User: A tryptophan juts from a helix of my target, a coil-containing protein from an unclassified Caudoviricetes virus. How does a nanobody fit around it?

Target: MNMNWQEVDFELKRKSEVISALMDEVELLKLDNKGLINYLEWVANSLSYTHPEAHSIADDIYCLLSKHKESEK

Starting nanobody, numbered sequentially: QVKLQESGGGLVQPGGSLRLSCASSVPISSFDTMGWYRQAPGKQRELVAGINDDGFANYADSVKGRFTISRDDAKNTVFLQMNSLTTEDTAVYYCNAISYSRSGVTHYWGQGTQVTVSS

Co-folded model of the target and the binder:
């Protein structure tokens, strides 16, 4: 049941390595998500002054972007 | 009440440079995104460059590497630096700002500034 200090030390080092790898993966996912959100905004901007059906799509995209901004706060 | 005023347009030779400015009557931090559109005679208005409130910039393929959009929140101004200009860049350039929320989207437009690239 009880771990000795060598077992605790080994487990802490192992968990530290896993945590570091996960933090790197989280940062990559955050960069990817930010890139997609920025591109989606660019697409909506491109559609904003075109045909009426494109305006509806642009407005839907802006609504989605608004929800995303709210979720990050 | 929101007013966008473009300046810096003019006549320039091919290969030349111009810097456009868009001054806002309100803090530009109040907009979600700002950008530049252009319209040449007989052509559709097209998005040239955009910059959002995080400072992320995007460009049309036709201007990548030649144009740079930037913002100065202290001056309530957005800039477009245009380098290596060609006759294909001749157009009226319009400043645009967009505020969006769950309840709607508001667009603000300037009156435009003429850029003419001619030898």
């Amino acid at each position: 049941m009880n771990m000795n200090w060598q077992e605790v030390d080994f487990e802490l080092k192992r968990k530290s390595e896993v945590i570091s790898a996960l933090m790197d993966e989280v940062e990559l996912l955050k960069l990817d998500n930010k890139g997609l959100i920025n591109y989606l905004e660019w697409v909506a901007n491109s559609l904003s002054y075109t045909h009426p059906e494109a305006h509806s799509i642009a407005d839907d995209i802006y609504c989605l972007l608004s929800k995303h901004k709210e979720s990050e706060k | 009440q929101v007013k966008l005023q473009e300046s810096g347009g003019g006549l320039v030779q091919p290969g030349g440079s111009l810097r456009l400015s868009c001054a806002s009557s309100v803090p530009i931090s109040s907009f979600d995104t700002m950008g530049w559109y252009r319209q040449a005679p007989g052509k559709q208005r097209e998005l040239v460059a955009g910059i959002n409130d995080d400072g992320f910039a995007n460009y049309a393929d036709s201007v990548k590497g030649r144009f740079t959009i930037s913002r100065d929140d202290a001056k309530n101004t957005v800039f477009l630096q245009m380098n290596s200009l060609t006759t294909e860049d001749t157009a009226v350039y319009y400043c645009n700002a967009i505020s969006y929320s769950r309840s709607g989207v508001t667009h603000y437009w300037g009156q435009g500034t003429q850029v003419t690239v001619s030898s």

Model: That tryptophan, Trp42, meets the binder's Leu47 and Asn58, while the binder's CDR3 loop lies along the target from Tyr62 to Glu70. All structures and binding effects here are predictions, with no binder made or tested.

User: The first round changes the binder's phenylalanine 56 to glycine, asparagine 58 to isoleucine and tyrosine 100 to aspartate. Is binding enhanced?

Model: No, predicted binding is greatly diminished, with no reliable pose. The original residues touch the target's Asn38, Trp42 and a patch around Tyr62, respectively. Their shares of the loss cannot be separated.

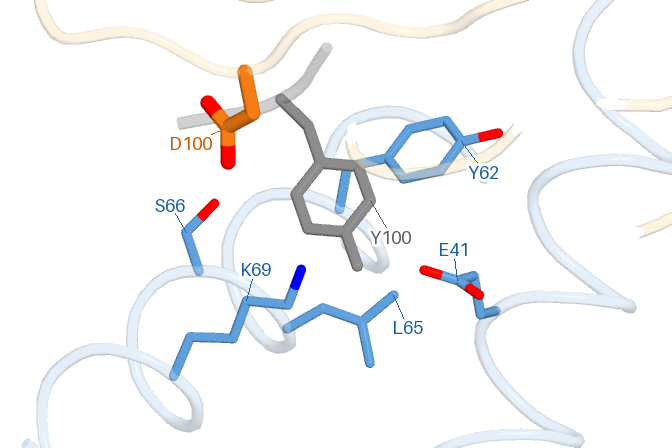
Tyrosine 100 to aspartate, overlaid on the earlier pose near target Glu41, Tyr62 and Lys69, with the old side chain gray, the new orange and target residues blue. Dashes in these pictures mark polar contacts in a single prediction; the text counts only contacts that most of the models share.

User: Does glycine 50 to leucine, in CDR2, compromise binding?

Model: No, it is predicted to match the incumbent, our best design so far, and is set aside. Glycine only grazes the target's Trp42, whereas leucine packs against Glu41, Trp42 and Asn45. Losing a hydrogen bond to target Asn38 and the binder's Asp53 salt bridge may offset that.

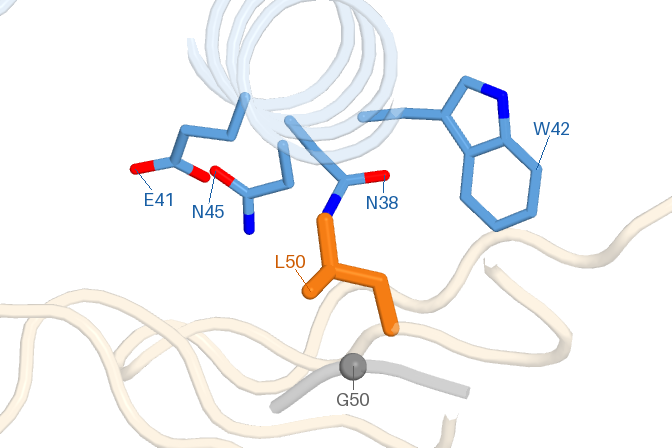
Glycine 50 to leucine beside target Glu41, Trp42 and Asn45.

User: Up, down or flat: binding after tyrosine 100 to glycine alone?

Model: Far down, by prediction, with no dependable pose. This CDR3 tyrosine hydrogen-bonds to the target's Glu41 and packs against it, Tyr62, Leu65, Ser66 and Lys69. Glycine has no side chain to do either.

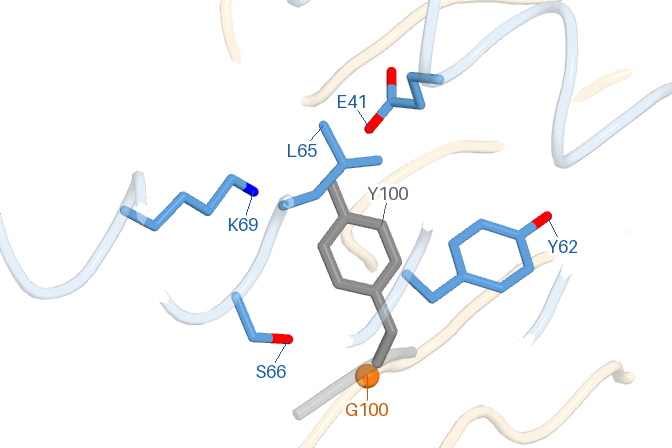
Tyrosine 100 to glycine, overlaid on the earlier pose near target Glu41, Tyr62 and Leu65.

User: Is binding enhanced by tyrosine 100 to leucine?

Model: No, it is predicted to fall steeply, and the pose is uncertain. Hydrophobicity alone seems insufficient: leucine lacks the ring's breadth and a hydroxyl to reach the target's Glu41.

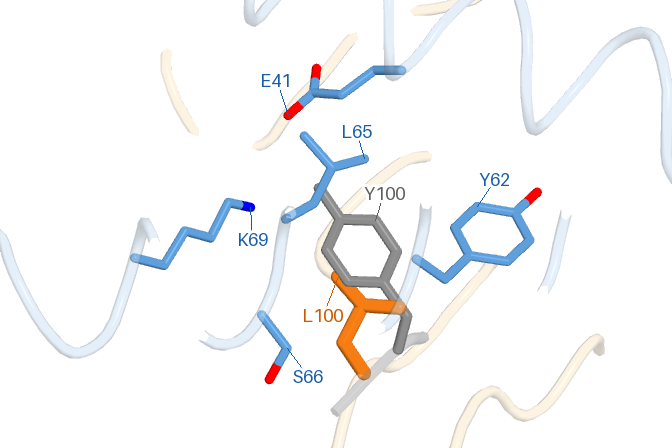
Tyrosine 100 to leucine near target Glu41, Tyr62 and Leu65.

User: Do aspartate 32 to glutamate, phenylalanine 56 to isoleucine and tyrosine 59 to glutamine compromise binding?

Model: Yes, severely in the prediction, leaving no trustworthy pose. The binder's Asp32, in CDR1, pairs with target Lys69, while its Phe56 rests on Asn38 and its Tyr59 brushes Trp42. Altered reach or lost rings could be responsible.

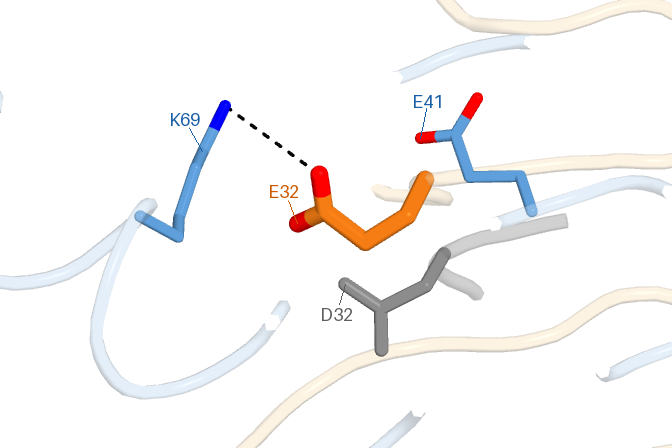
Aspartate 32 to glutamate near target Glu41 and Lys69.

User: Up, down or flat after asparagine 58 to histidine, isoleucine 98 to glutamine and valine 105 to alanine?

Model: Sharply down, as modelled, without a settled pose. The binder's Ile98 and Val105 both cover target Tyr62, so polar or smaller replacements may uncover that ring. Histidine beside the target's Trp42 could also contribute.

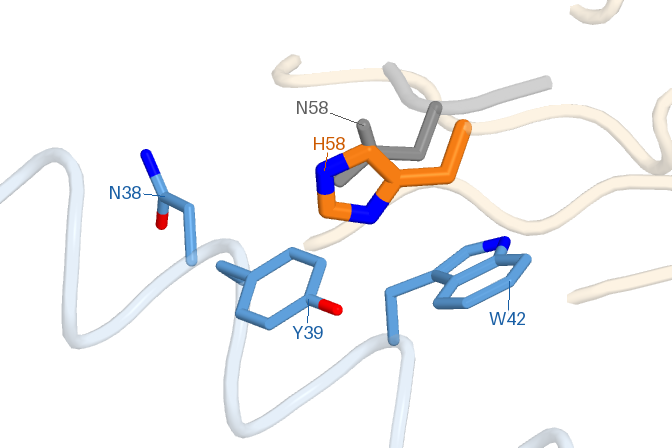
Asparagine 58 to histidine near target Asn38, Tyr39 and Trp42.

User: Is binding enhanced by asparagine 52 to aspartate, aspartate 54 to serine and phenylalanine 56 to methionine, all in CDR2?

Model: No, expected binding is much diminished, and no convincing pose emerges. The binder's Asn52 hydrogen-bonds to target Asn38 and Glu41. Aspartate cannot donate such bonds and may repel Glu41, though the other mutations cloud the cause.

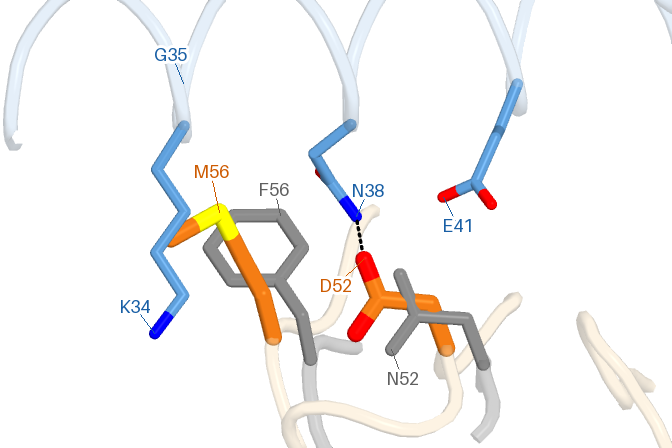
Asparagine 52 to aspartate and phenylalanine 56 to methionine near target Lys34, Asn38 and Glu41.

User: Do glycine 50 to glutamate, asparagine 52 to histidine and valine 105 to tyrosine compromise binding?

Model: Yes, the predicted loss is large and the pose unresolved. Glutamate may bring like charge near the target's Glu41, while the new rings could crowd Asn38 and Tyr62 there.

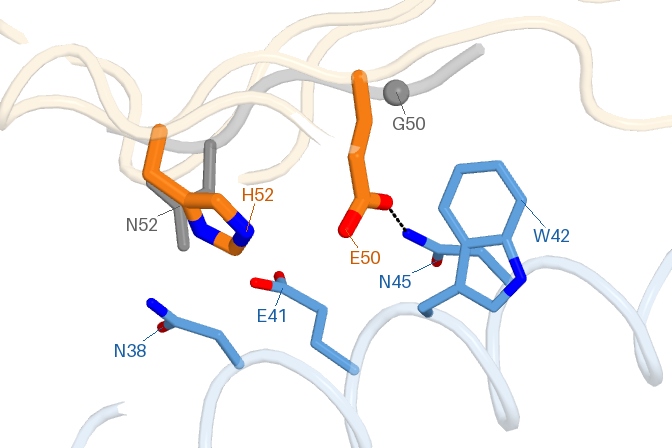
Asparagine 52 to histidine and glycine 50 to glutamate near target Asn38, Glu41 and Trp42.

User: Up, down or flat after asparagine 58 to glutamine?

Model: Up, by prediction, making this the incumbent. Glutamine still packs on the target's Trp42 and adds a hydrogen bond to the backbone of Asn38. Its extra carbon plausibly supplies the reach.

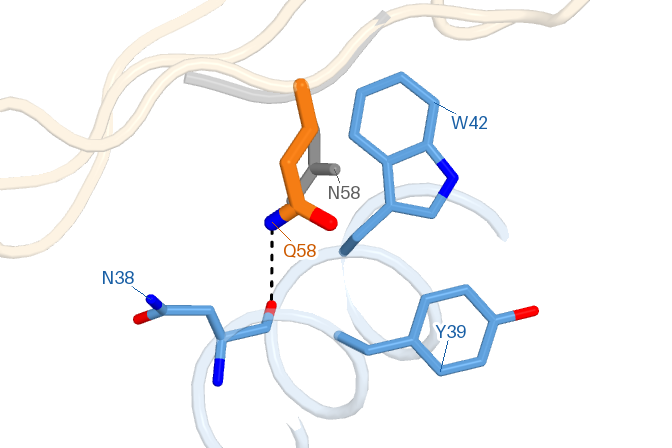
Asparagine 58 to glutamine beside target Asn38, Tyr39 and Trp42.

User: Is binding enhanced by tyrosine 100 to isoleucine, serine 101 to threonine and arginine 102 to asparagine?

Model: No, computed binding drops far below the incumbent's. Isoleucine still touches target Tyr62, Leu65 and Ser66 but loses Glu41. Threonine keeps a backbone bond to Ser66, while asparagine gives up arginine's salt bridge with target Glu70. Earlier rounds make the missing tyrosine a likely contributor.

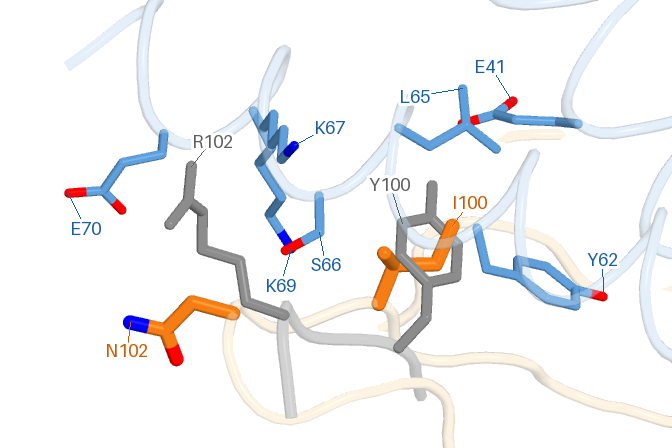
Tyrosine 100 to isoleucine and arginine 102 to asparagine near target Glu41, Tyr62 and Glu70.

User: Do glycine 50 to leucine, arginine 102 to leucine and histidine 107 to glycine together compromise binding?

Model: No, they are a predicted improvement, and all three join Gln58 in the incumbent. The binder's Leu50 packs against target Glu41, Trp42 and Asn45. Its Leu102 lies on Ser66, Lys67 and Glu70, forgoing the salt bridge but removing a positive charge beside Lys67. Glycine surrenders histidine's hydrogen bond to target Tyr49, while framework Gln44 and Arg45 gain bonds to the target backbone. Leu50 alone was neutral earlier, and no single mutation can take the credit.

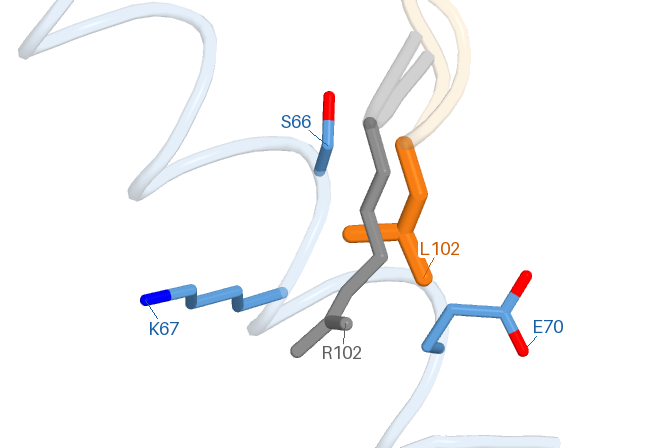
Arginine 102 to leucine beside target Ser66, Lys67 and Glu70.

User: Up, down or flat after glycine 107 to lysine?

Model: Flat in the prediction, so glycine stays. Lysine hydrogen-bonds to target Ser48 and packs on Tyr49, but the binder's Arg45 and Ile98 lose their contacts with Tyr49, apparently an even trade.

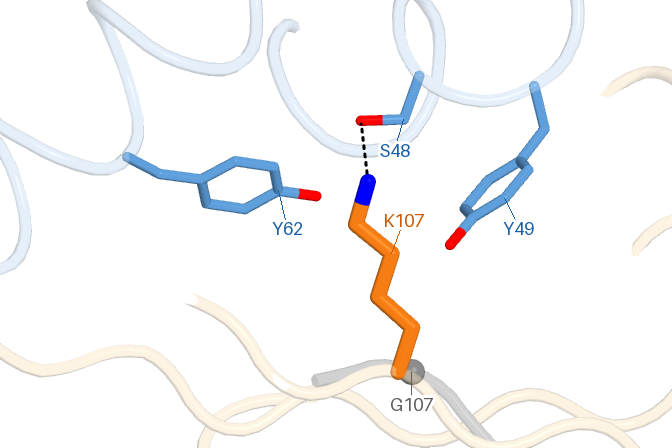
Glycine 107 to lysine near target Ser48, Tyr49 and Tyr62.

User: Is binding enhanced by tyrosine 59 to phenylalanine?

Model: No, predicted binding is essentially unaltered, and tyrosine stays. Either ring only skims the target's Trp42, so the hydroxyl seems to matter little.

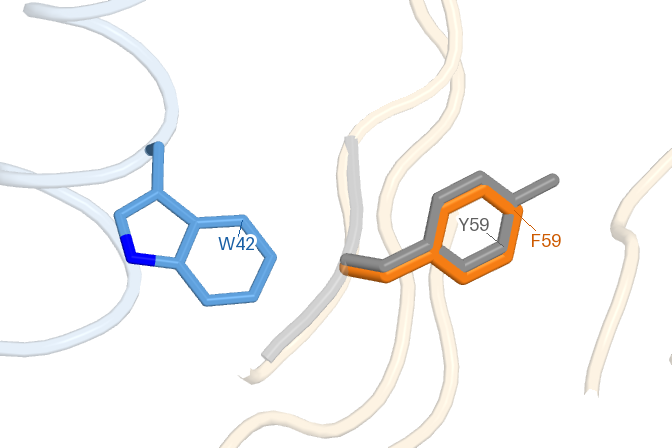
Tyrosine 59 to phenylalanine near target Trp42.

User: Does isoleucine 98 to valine compromise binding?

Model: No, it is a modelled improvement and enters the incumbent. Both side chains pack on the target's Tyr49 and Tyr62, so the contacts do not explain the gain.

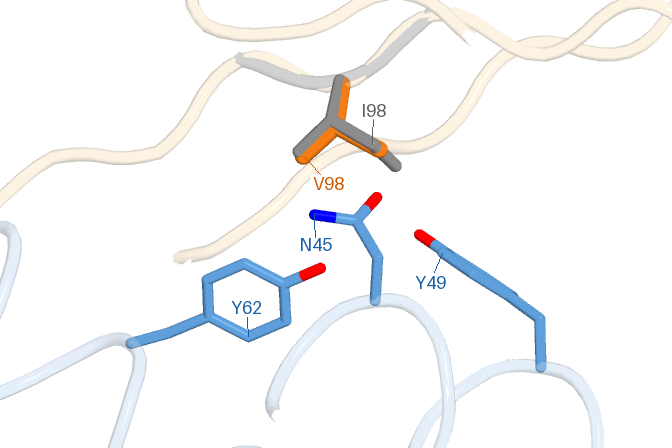
Isoleucine 98 to valine near target Asn45, Tyr49 and Tyr62.

User: Up, down or flat after aspartate 32 to asparagine, tyrosine 100 to glycine and serine 101 to alanine?

Model: Far down, as computed. Asparagine loses the salt bridge with target Lys69, glycine makes no lasting contact, and alanine hardly reaches target Ser66. The binder's Asp53 pairs with Lys69 instead, evidently without compensating. Gly100 alone was very damaging earlier and may account for much of this.

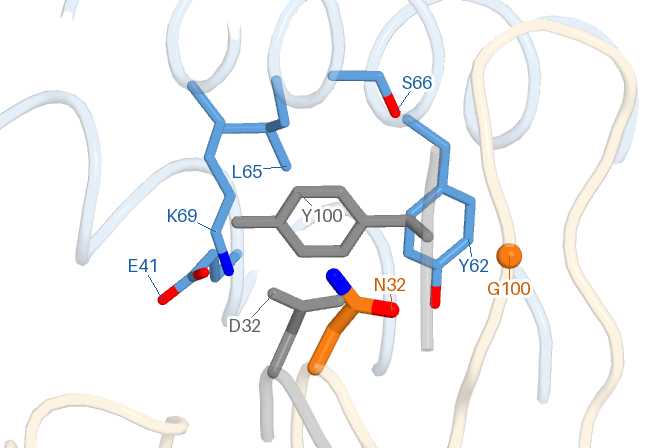
Tyrosine 100 to glycine and aspartate 32 to asparagine near target Glu41, Tyr62 and Lys69.

User: Is binding enhanced by valine 98 to glycine?

Model: No, predicted binding is diminished, so valine stays. Glycine lets go of the target's Tyr49 and Tyr62, and the binder's Tyr100 loses contact with target Lys69. Some hydrophobic bulk here probably steadies the loop.

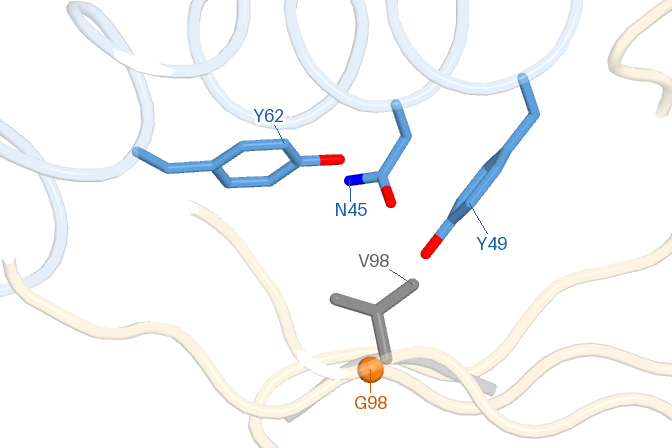
Valine 98 to glycine near target Asn45, Tyr49 and Tyr62.

User: Which design is best overall?

Model: The one carrying Leu50, Gln58, Val98, Leu102 and Gly107. It is predicted to bind far better than the starting nanobody, with a confidently modelled interface.

Final sequence: QVKLQESGGGLVQPGGSLRLSCASSVPISSFDTMGWYRQAPGKQRELVALINDDGFAQYADSVKGRFTISRDDAKNTVFLQMNSLTTEDTAVYYCNAVSYSLSGVTGYWGQGTQVTVSS

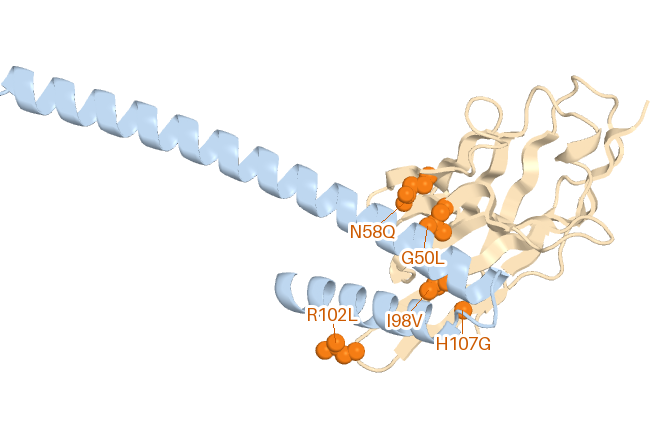
The final complex, with the target pale blue, the binder pale orange and side chains that differ from the start as orange spheres.

User: What does this target want from a binder?

Model: The predictions favor tyrosine at binder position 100, bridging the target's Glu41 and the patch around Tyr62. They also favor glutamine at 58, reaching from Trp42 to the Asn38 backbone, and a compact hydrophobic residue at 98 against Tyr49 and Tyr62. Leucines at 50 and 102 with glycine at 107 are supported as a group. The binder's Asp32, Asn52, Phe56 and Val105 seem worth keeping for their charge, hydrogen bonds or packing, though none is varied alone. Positions 59 and 107 show some tolerance. Avoid replacing Tyr100, stripping the side chain from position 98 and, more tentatively, adding negative charge near the target's Glu41.